Nanobody design against a DksA/TraR zinc finger protein

The target, a zinc finger DksA/TraR C4-type domain-containing protein from Comamonadaceae: MTHPAPQDSQRWQAIKAKLLQRQEELEREISAARAEIEQDAQNSPEEPGDAAQRLEAKEVRQAELARDQAEHASIGRALARIDAGEYGQCAQCGQSISEQRLLARPESTLCINCKQEAEEHAH

The starting nanobody (VHH): EVQLVESGGGTVQPGGSLRLSCEVSGTTLSIEYMGWDRQAPGKQRELVATIWSDGTKVYADSVKGRFAISRDKDKNTVYLEMNNLKPEDTAVYYCDVLTYDSSSDRLSDSWGQGTQVTVSS

A model of the two together, with the target as the first chain:
């Protein structure tokens, strides 16, 4: 099967559409979570018996928000690379990112080797 | 060899409805999404709707709220319910599928011959 010529990344168009939809979902979720955290800070009376449960629940909500924010940022970078015609190439080394990796994690901009190297430098 | 058979196109008045279907056969590869593109005369081909293997449904903004995509899990058949049709929906509609071949780590697009949808007064 031949693909249409120079806009031939039909799979990139489908992936872009999926990423845009996920981005919109994340924006709504992040906004709602921020508003909820702000309201809890304004309206929460302190009761001594519940403090440990409230702290644990707050930590879970904050961790979930941080994960959503990180995913949102990764999607933004992937969308920019699709628009620039660079999607599918590792942003660090230029080699192709495996298609299985792109299928599983469409927000990826690094191949597995460069991702591991970046994680090692963060420690 | 992947085969796609579209049906359900036709001519309808504005505000009318059609249901497209597409059966995919001839492959044992993993189907990662099924969906519909369309191409109007003189225009570029555009994505209409996709249903992904994880259940995610994605629609073009121009059809959101009017079109609904669904999949028959048992038959590798995708449907597009098109409601409140408008003259700008006039196009050839193509069923498409994305398959993944783990032995070669390759994604492949396939699509059918298309079915005409005409919305005219």
């Amino acid at each position: 099967m031949t693909h249409p010529a120079p806009q031939d990344s039909q799979r990139w168009q489908a992936i872009k559409a999926k990423l845009l939809q996920r981005q919109e979902e994340l924006e709504r979720e992040i906004s709602a979570a921020r508003a909820e955290i702000e309201q809890d800070a304004q309206n929460s009376p302190e009761e001594p018996g519940d403090a440990a449960q409230r702290l644990e629940a707050k930590e879970v909500r904050q961790a979930e928000l941080a994960r959503d924010q990180a995913e949102h940022a990764s999607i933004g970078r992937a969308l920019a690379r699709i628009d620039a015609g660079e999607y599918g190439q590792c942003a660090q080394c230029g080699q192709s990112i495996s298609e299985q990796r792109l299928l599983a994690r469409p927000e990826s901009t690094l191949c597995i080797n460069c991702k591991q190297e970046a994680e090692e430098h963060a420690h | 060899e992947v085969q796609l058979v579209e049906s359900g196109g036709g001519t309808v008045q504005p505000g009318g409805s059609l249901r497209l279907s597409c059966e995919v056969s001839g492959t044992t590869l993993s189907i990662e999404y099924m969906g519909w593109d369309r191409q109007a005369p003189g225009k570029q081909r555009e994505l209409v709707a996709t249903i992904w293997s994880d259940g995610t449904k994605v629609y073009a903004d121009s059809v959101k709220g009017r079109f609904a995509i669904s999949r028959d899990k048992d038959k590798n058949t995708v449907y597009l319910e098109m409601n409140n049709l408008k003259p700008e929906d006039t196009a050839v509609y193509y069923c498409d599928v994305l398959t993944y071949d783990s032995s070669s780590d390759r994604l492949s697009d396939s699509w059918g011959q298309g079915t005409q949808v005409t919305v005219s007064s």

The site spans two parts of the target. The binder's CDR2 loop lies along a helix bearing Arg11, Ala14, Lys18 and Gln21, while CDR3 reaches both that helix and a patch from Ser98 to Leu103. Numbering is sequential along each chain and follows no antibody scheme. Every structure and binding outcome here comes from computation, not experiment. Each candidate is made from the current lead and compared with it, beginning with the starting nanobody.

1. Does R106S with D109L strengthen or weaken the complex with the target? Result: It greatly weakens the predicted complex. In the current lead, CDR3 residue Arg106 only grazes target Glu99, and the binder's Asp109 only grazes target Gln10 and Arg11. The candidate removes both charges and has no reliable modelled position on the target. Such light contacts do not explain so large a loss, and neither replacement can be blamed alone.

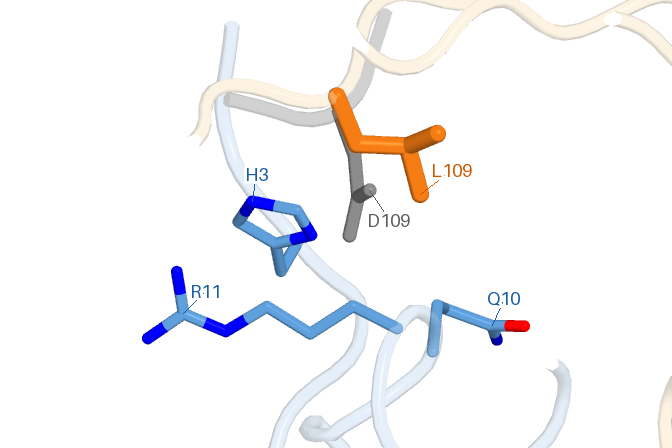
D109L overlaid on the earlier pose near target His3, Gln10 and Arg11, with the old side chain gray, the new one orange and target residues blue. Each close-up shows one of several predicted models, with close polar atoms joined by dashes; the discussion ignores those that don't recur across predictions.

2. Is binding to the target diminished in the Y33K candidate? Result: Yes, predicted binding is sharply diminished. Tyr33 in CDR1 rests against target Ala14, whereas with lysine no convincing complex forms in the model. A likely reason is that alanine's small nonpolar side chain offers nothing to offset a charge placed beside it.

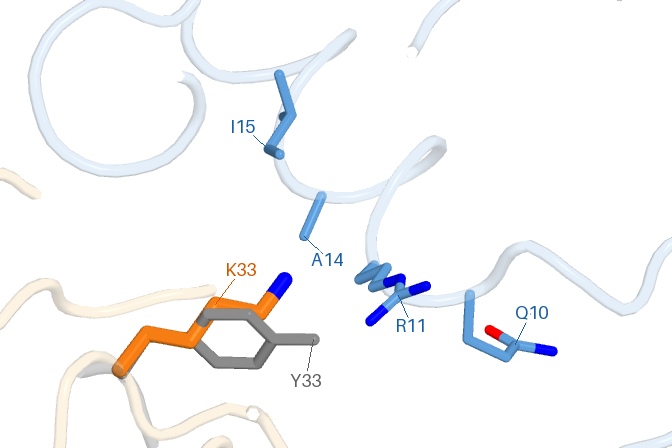
Y33K overlaid on the earlier pose, with target Gln10, Arg11, Ala14 and Ile15.

3. Does the candidate with Y100F and S110Y show enhanced affinity over the current lead? Result: No, its predicted affinity is comparable. In CDR3, Phe100 lies against target Gln100 and Leu103 just as tyrosine does, suggesting that the hydroxyl is dispensable. The binder's Ser110 has no steady contact, and tyrosine there only brushes target His3. Binder Trp111 also gains contact with target Pro6, but there is no clear net benefit and the pair is not kept.

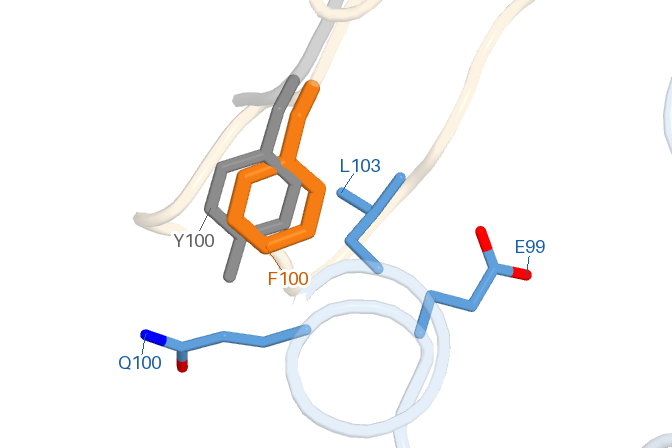
Y100F beside target Glu99, Gln100 and Leu103.

4. Do Y33H and Y100H strengthen or weaken the complex? Result: They are predicted to weaken it severely. The binder's Tyr33 meets target Ala14 and its Tyr100 meets target Gln100 and Leu103, but the double histidine candidate cannot be placed with confidence. Smaller, more polar rings may cover these partly nonpolar surfaces poorly, though either replacement could be responsible.

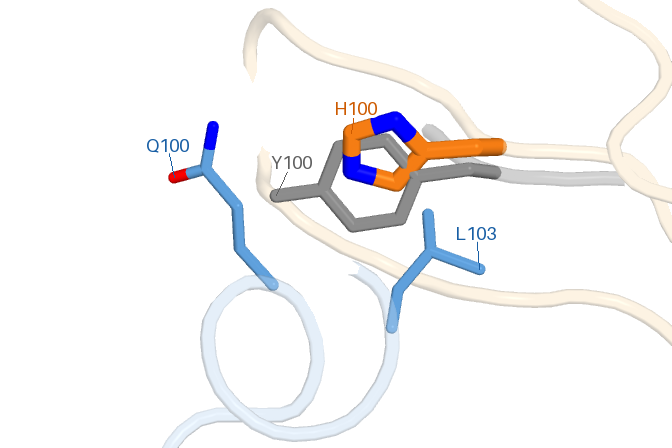
Y100H superimposed on the earlier pose, with target Gln100 and Leu103.

5. Is binding diminished in the D105Y candidate? Result: Yes, computed binding falls steeply. Asp105 in CDR3 fits against target Ser98 and Glu99 and hydrogen-bonds to the backbone of target Glu99 and Gln100. This is the start of a helix, where exposed backbone NH groups generally suit a short, negatively charged side chain. Bulky, neutral tyrosine probably cannot fill that role, and no dependable binding arrangement emerges.

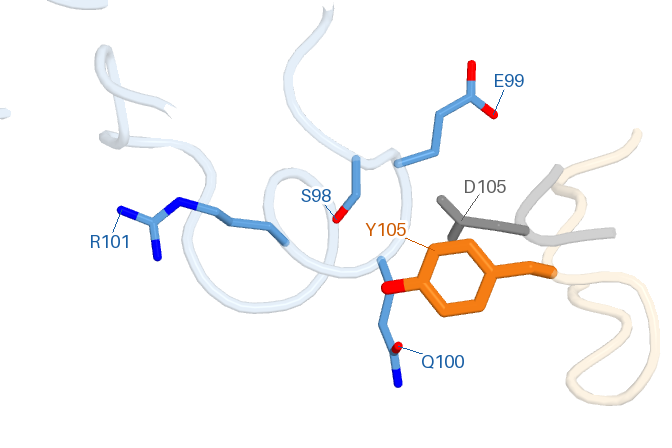
D105Y overlaid on the earlier pose, with target Ser98, Glu99, Gln100 and Arg101.

6. Does the candidate with Y100V and D105G show enhanced affinity over the current lead? Result: No, its expected affinity is far lower, and its placement is uncertain. Valine lacks the ring that covers target Gln100 and Leu103, and glycine has no side chain to bond with the target backbone at Glu99 and Gln100. Either loss in CDR3 could account for the outcome.

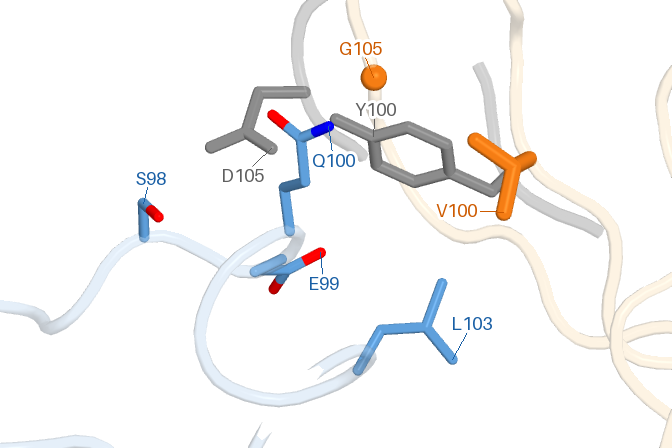
D105G and Y100V superimposed on the earlier pose, with target Ser98, Glu99, Gln100 and Leu103.

7. Do Y59W and L107I strengthen or weaken the complex? Result: They strengthen the predicted complex, and this candidate becomes the current lead. In CDR2, Tyr59 hardly reaches target Gln21, whereas Trp59 hydrogen-bonds to it through its own backbone, and neighboring Val58 now rests against it too. In CDR3, Ile107 keeps leucine's backbone hydrogen bonds to target Arg11 and Glu99 and its contact with target Leu103, while its other packing shifts from Arg11 and Glu99 to target Trp12. The loops may sit more snugly, even though binder Arg106 now lies near the like charge of target Arg11. The gain cannot be assigned to either replacement alone.

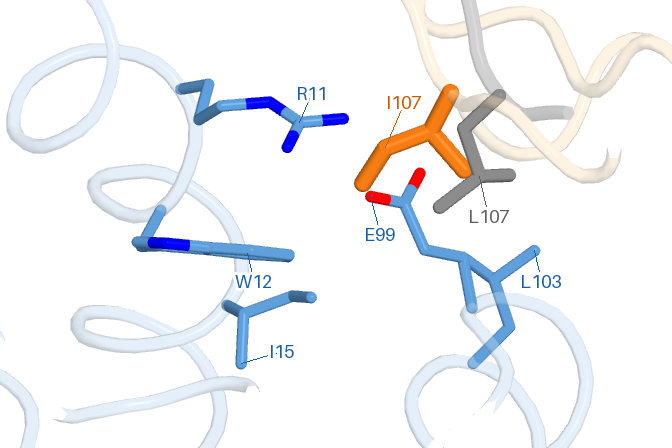
L107I among target Arg11, Trp12, Ile15, Glu99 and Leu103.

8. Is binding diminished in the candidate with D105N and I107N? Result: Yes, modelled binding is greatly diminished, with no well-defined complex. Asparagine at binder position 105 keeps roughly the shape of aspartate but loses the charge facing the backbone of target Glu99 and Gln100. At position 107, it puts a polar amide where isoleucine meets the hydrophobic Trp12 and Leu103 of the target. Both changes plausibly carry a cost.

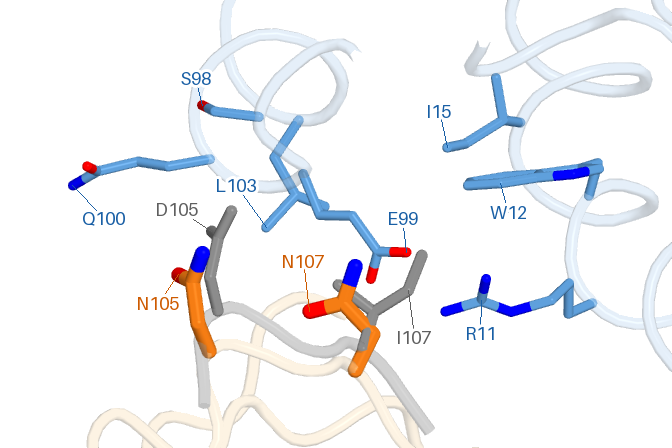
I107N and D105N overlaid on the earlier pose, with target Arg11, Trp12, Ile15, Ser98, Glu99, Gln100 and Leu103.

9. Does the candidate with Y33L, K57R and R106H show enhanced affinity over the current lead? Result: Yes, predicted affinity is enhanced, and all three replacements carry forward. The binder's Leu33 is nonpolar but touches target Ala14 more lightly than tyrosine does. Arg57 in CDR2 keeps lysine's backbone hydrogen bond to target Gln21. In CDR3, His106 skims target Arg11 and Glu99, replacing a positive charge near Arg11 with a mostly neutral ring. Reduced repulsion is a reasonable explanation, but no candidate isolates it.

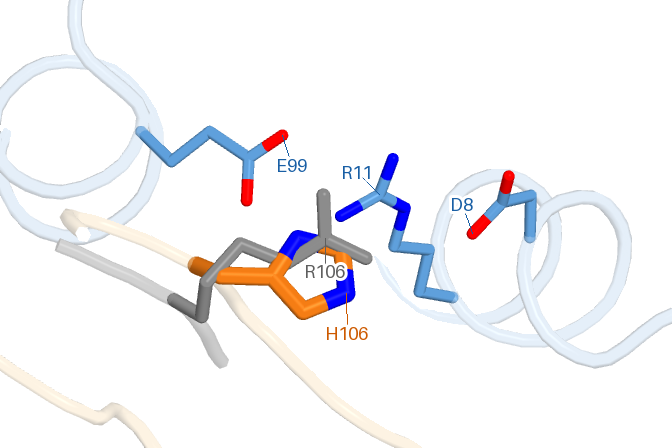
R106H near target Asp8, Arg11 and Glu99.

10. Do Y100N and D109P strengthen or weaken the complex? Result: They weaken it greatly in the prediction, leaving no trustworthy docked position. Asparagine removes the ring that lies on target Gln100 and Leu103. The binder's Asp109 has only glancing contact with target Gln10 and Arg11, but proline restricts the backbone and could reshape CDR3. The two effects cannot be separated here.

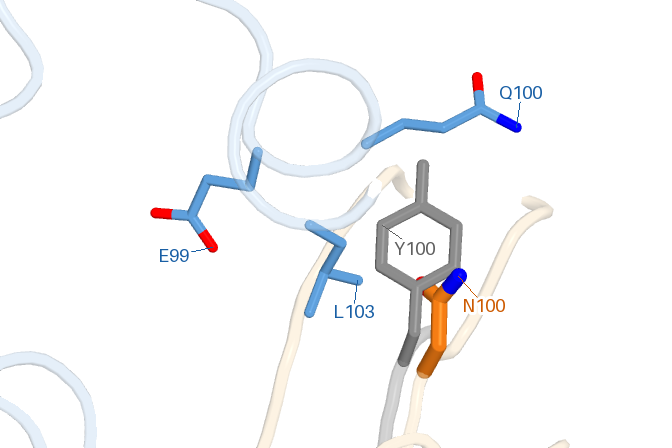
Y100N superimposed on the earlier pose, with target Glu99, Gln100 and Leu103.

11. Is binding diminished in the D109Y candidate? Result: No, predicted binding is enhanced, and this becomes the current lead. Where aspartate scarcely reaches target Gln10 and Arg11, the binder's Tyr109 settles against both. Its Asp105 also gains a hydrogen bond to target Ser98. A broad aromatic ring can lie along glutamine and arginine side chains, which appears to be worth more here than a loosely placed negative charge.

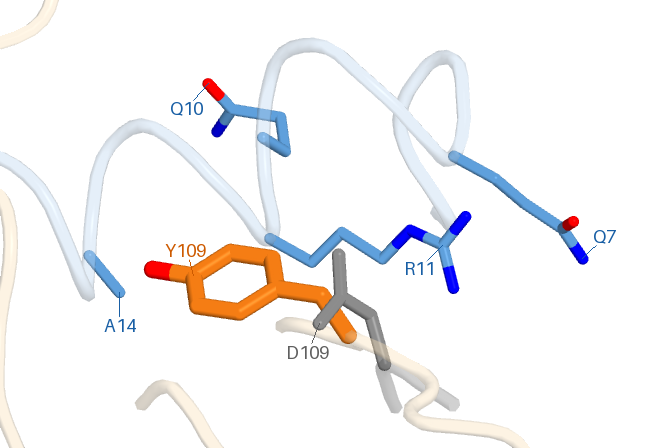
D109Y beside target Gln7, Gln10, Arg11 and Ala14.

12. Does the Y100Q candidate show enhanced affinity over the current lead? Result: No, computed affinity is much diminished. The binder's Tyr100 covers target Gln100 and Leu103, and exchanging it for flexible, polar glutamine is enough to leave the complex unresolved. Together with the tolerance for phenylalanine, this suggests that the patch needs a large, mostly nonpolar ring.

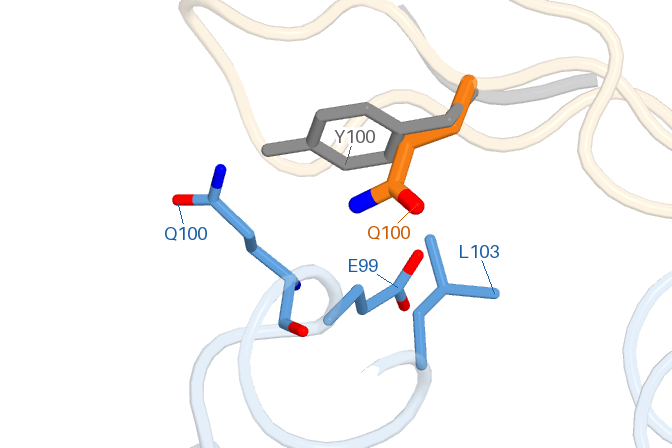
Y100Q overlaid on the earlier pose, with target Glu99, Gln100 and Leu103.

13. Do D54S, L98I and D105I strengthen or weaken the complex? Result: They are expected to weaken it drastically, and no reliable fit is found. Serine cannot reproduce the salt bridge between Asp54 in CDR2 and target Lys18. Isoleucine at binder position 105 has no side-chain oxygen to bond with target Ser98 or the nearby backbone. These losses seem likelier causes than the change at Leu98 in CDR3, which only brushes target Arg11 and Ala14, but all three may contribute.

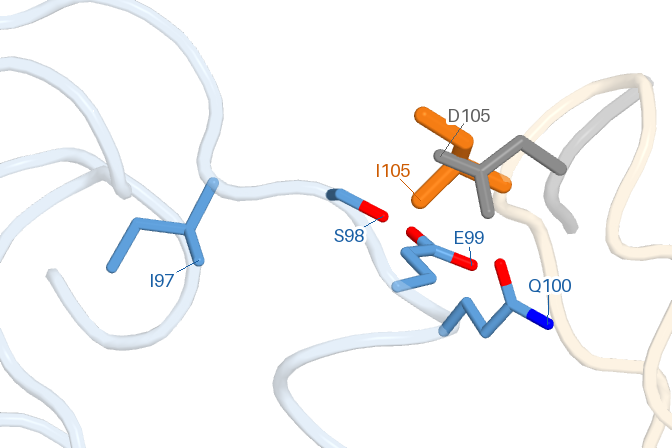
D105I superimposed on the earlier pose, with target Ile97, Ser98, Glu99 and Gln100.

14. Is binding diminished in the candidate with R57A and L98K? Result: Yes, predicted binding drops sharply, and the binder's position becomes uncertain. Its Arg57 bonds to target Gln21 through the backbone, which alanine could in principle still do, and its Leu98 makes little contact with target Arg11 and Ala14. The contacts alone therefore do not explain the drop, though lysine may bring an unfavorable positive charge near target Arg11.

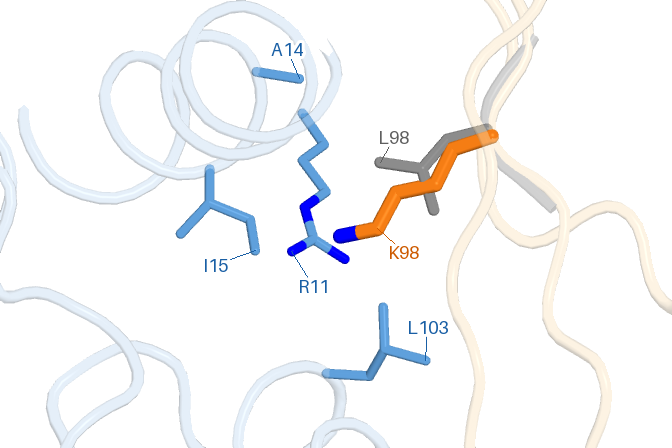
L98K overlaid on the earlier pose, with target Arg11, Ala14, Ile15 and Leu103.

15. Does the candidate with T56G and Y109H show enhanced affinity over the current lead? Result: No, modelled affinity is far lower, with no convincing bound arrangement. Glycine removes the CDR2 threonine side chain that leans on target Lys18 and may loosen the loop. Histidine offers target Gln10 and Arg11 a smaller, more polar ring than tyrosine does. Lost packing at either place could be the cause.

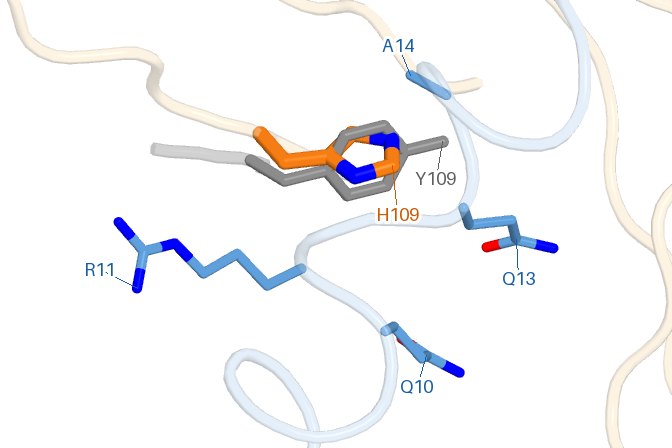
Y109H beside target Gln10, Arg11, Gln13 and Ala14.

16. Do D54S, D105L and I107L strengthen or weaken the complex? Result: They severely weaken the predicted complex, which has no dependable geometry. The binder loses the aspartate that pairs with target Lys18 and the one that bonds to target Ser98, Glu99 and Gln100. Its Ile107 sits against target Arg11, Glu99 and Leu103 in the current lead. Leucine makes those same contacts in the starting nanobody, so the missing aspartates are the likelier explanation.

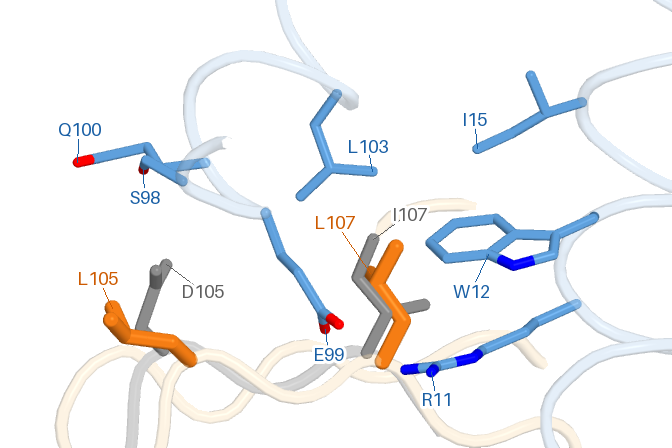
I107L and D105L superimposed on the earlier pose, with target Arg11, Trp12, Ile15, Ser98, Glu99, Gln100 and Leu103.

The best design overall is candidate 11, which carries Y33L, K57R, Y59W, R106H, L107I and D109Y. It is predicted to bind far better than the starting nanobody, and its interface is modelled with confidence.

Its sequence: EVQLVESGGGTVQPGGSLRLSCEVSGTTLSIELMGWDRQAPGKQRELVATIWSDGTRVWADSVKGRFAISRDKDKNTVYLEMNNLKPEDTAVYYCDVLTYDSSSDHISYSWGQGTQVTVSS

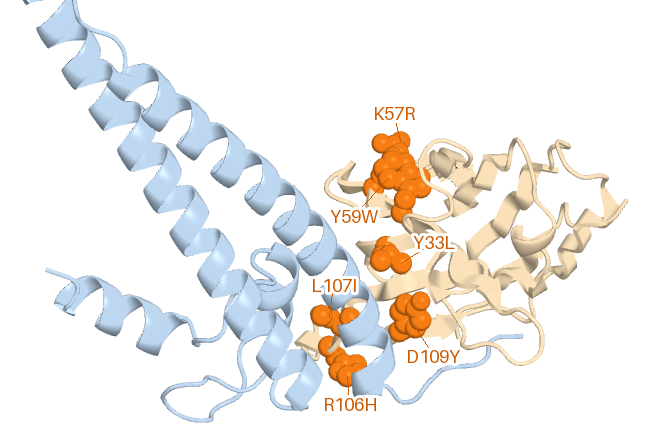
The whole final complex, with the target pale blue, the binder pale orange and side chains that differ from the start as orange spheres.

What does this target want from a binder? In CDR3, the predictions favor aspartate at 105 to accept hydrogen bonds where a target helix begins, just after Ser98. They favor tyrosine or phenylalanine at 100 over target Gln100 and Leu103, and tyrosine at 109 along target Gln10 and Arg11. Single replacements support the importance of all three positions. Isoleucine or leucine at 107 adds hydrophobic contact with target Leu103 while its backbone bonds to target Arg11 and Glu99.

In CDR2, the favored design has Trp52 against target Ala14, Ile15 and Lys18, and both Asp54 and Thr56 engaging that lysine. The binder's Arg57, Val58 and Trp59 hold target Gln21 through backbone hydrogen bonds and packing. Elsewhere in the final model, binder His106 hydrogen-bonds to target Arg11, and framework residues Leu4, Trp111 and Gln113 meet the target's N-terminus. The evidence for these features is less direct, since none is changed on its own.

The predictions argue against giving up the binder's Asp105, placing a smaller or more polar side chain at 100, or putting lysine at 33, where tyrosine and leucine are both accommodated. More tentatively, they disfavor losing the salt bridge to target Lys18, making binder position 107 polar, or bringing positive charge close to target Arg11.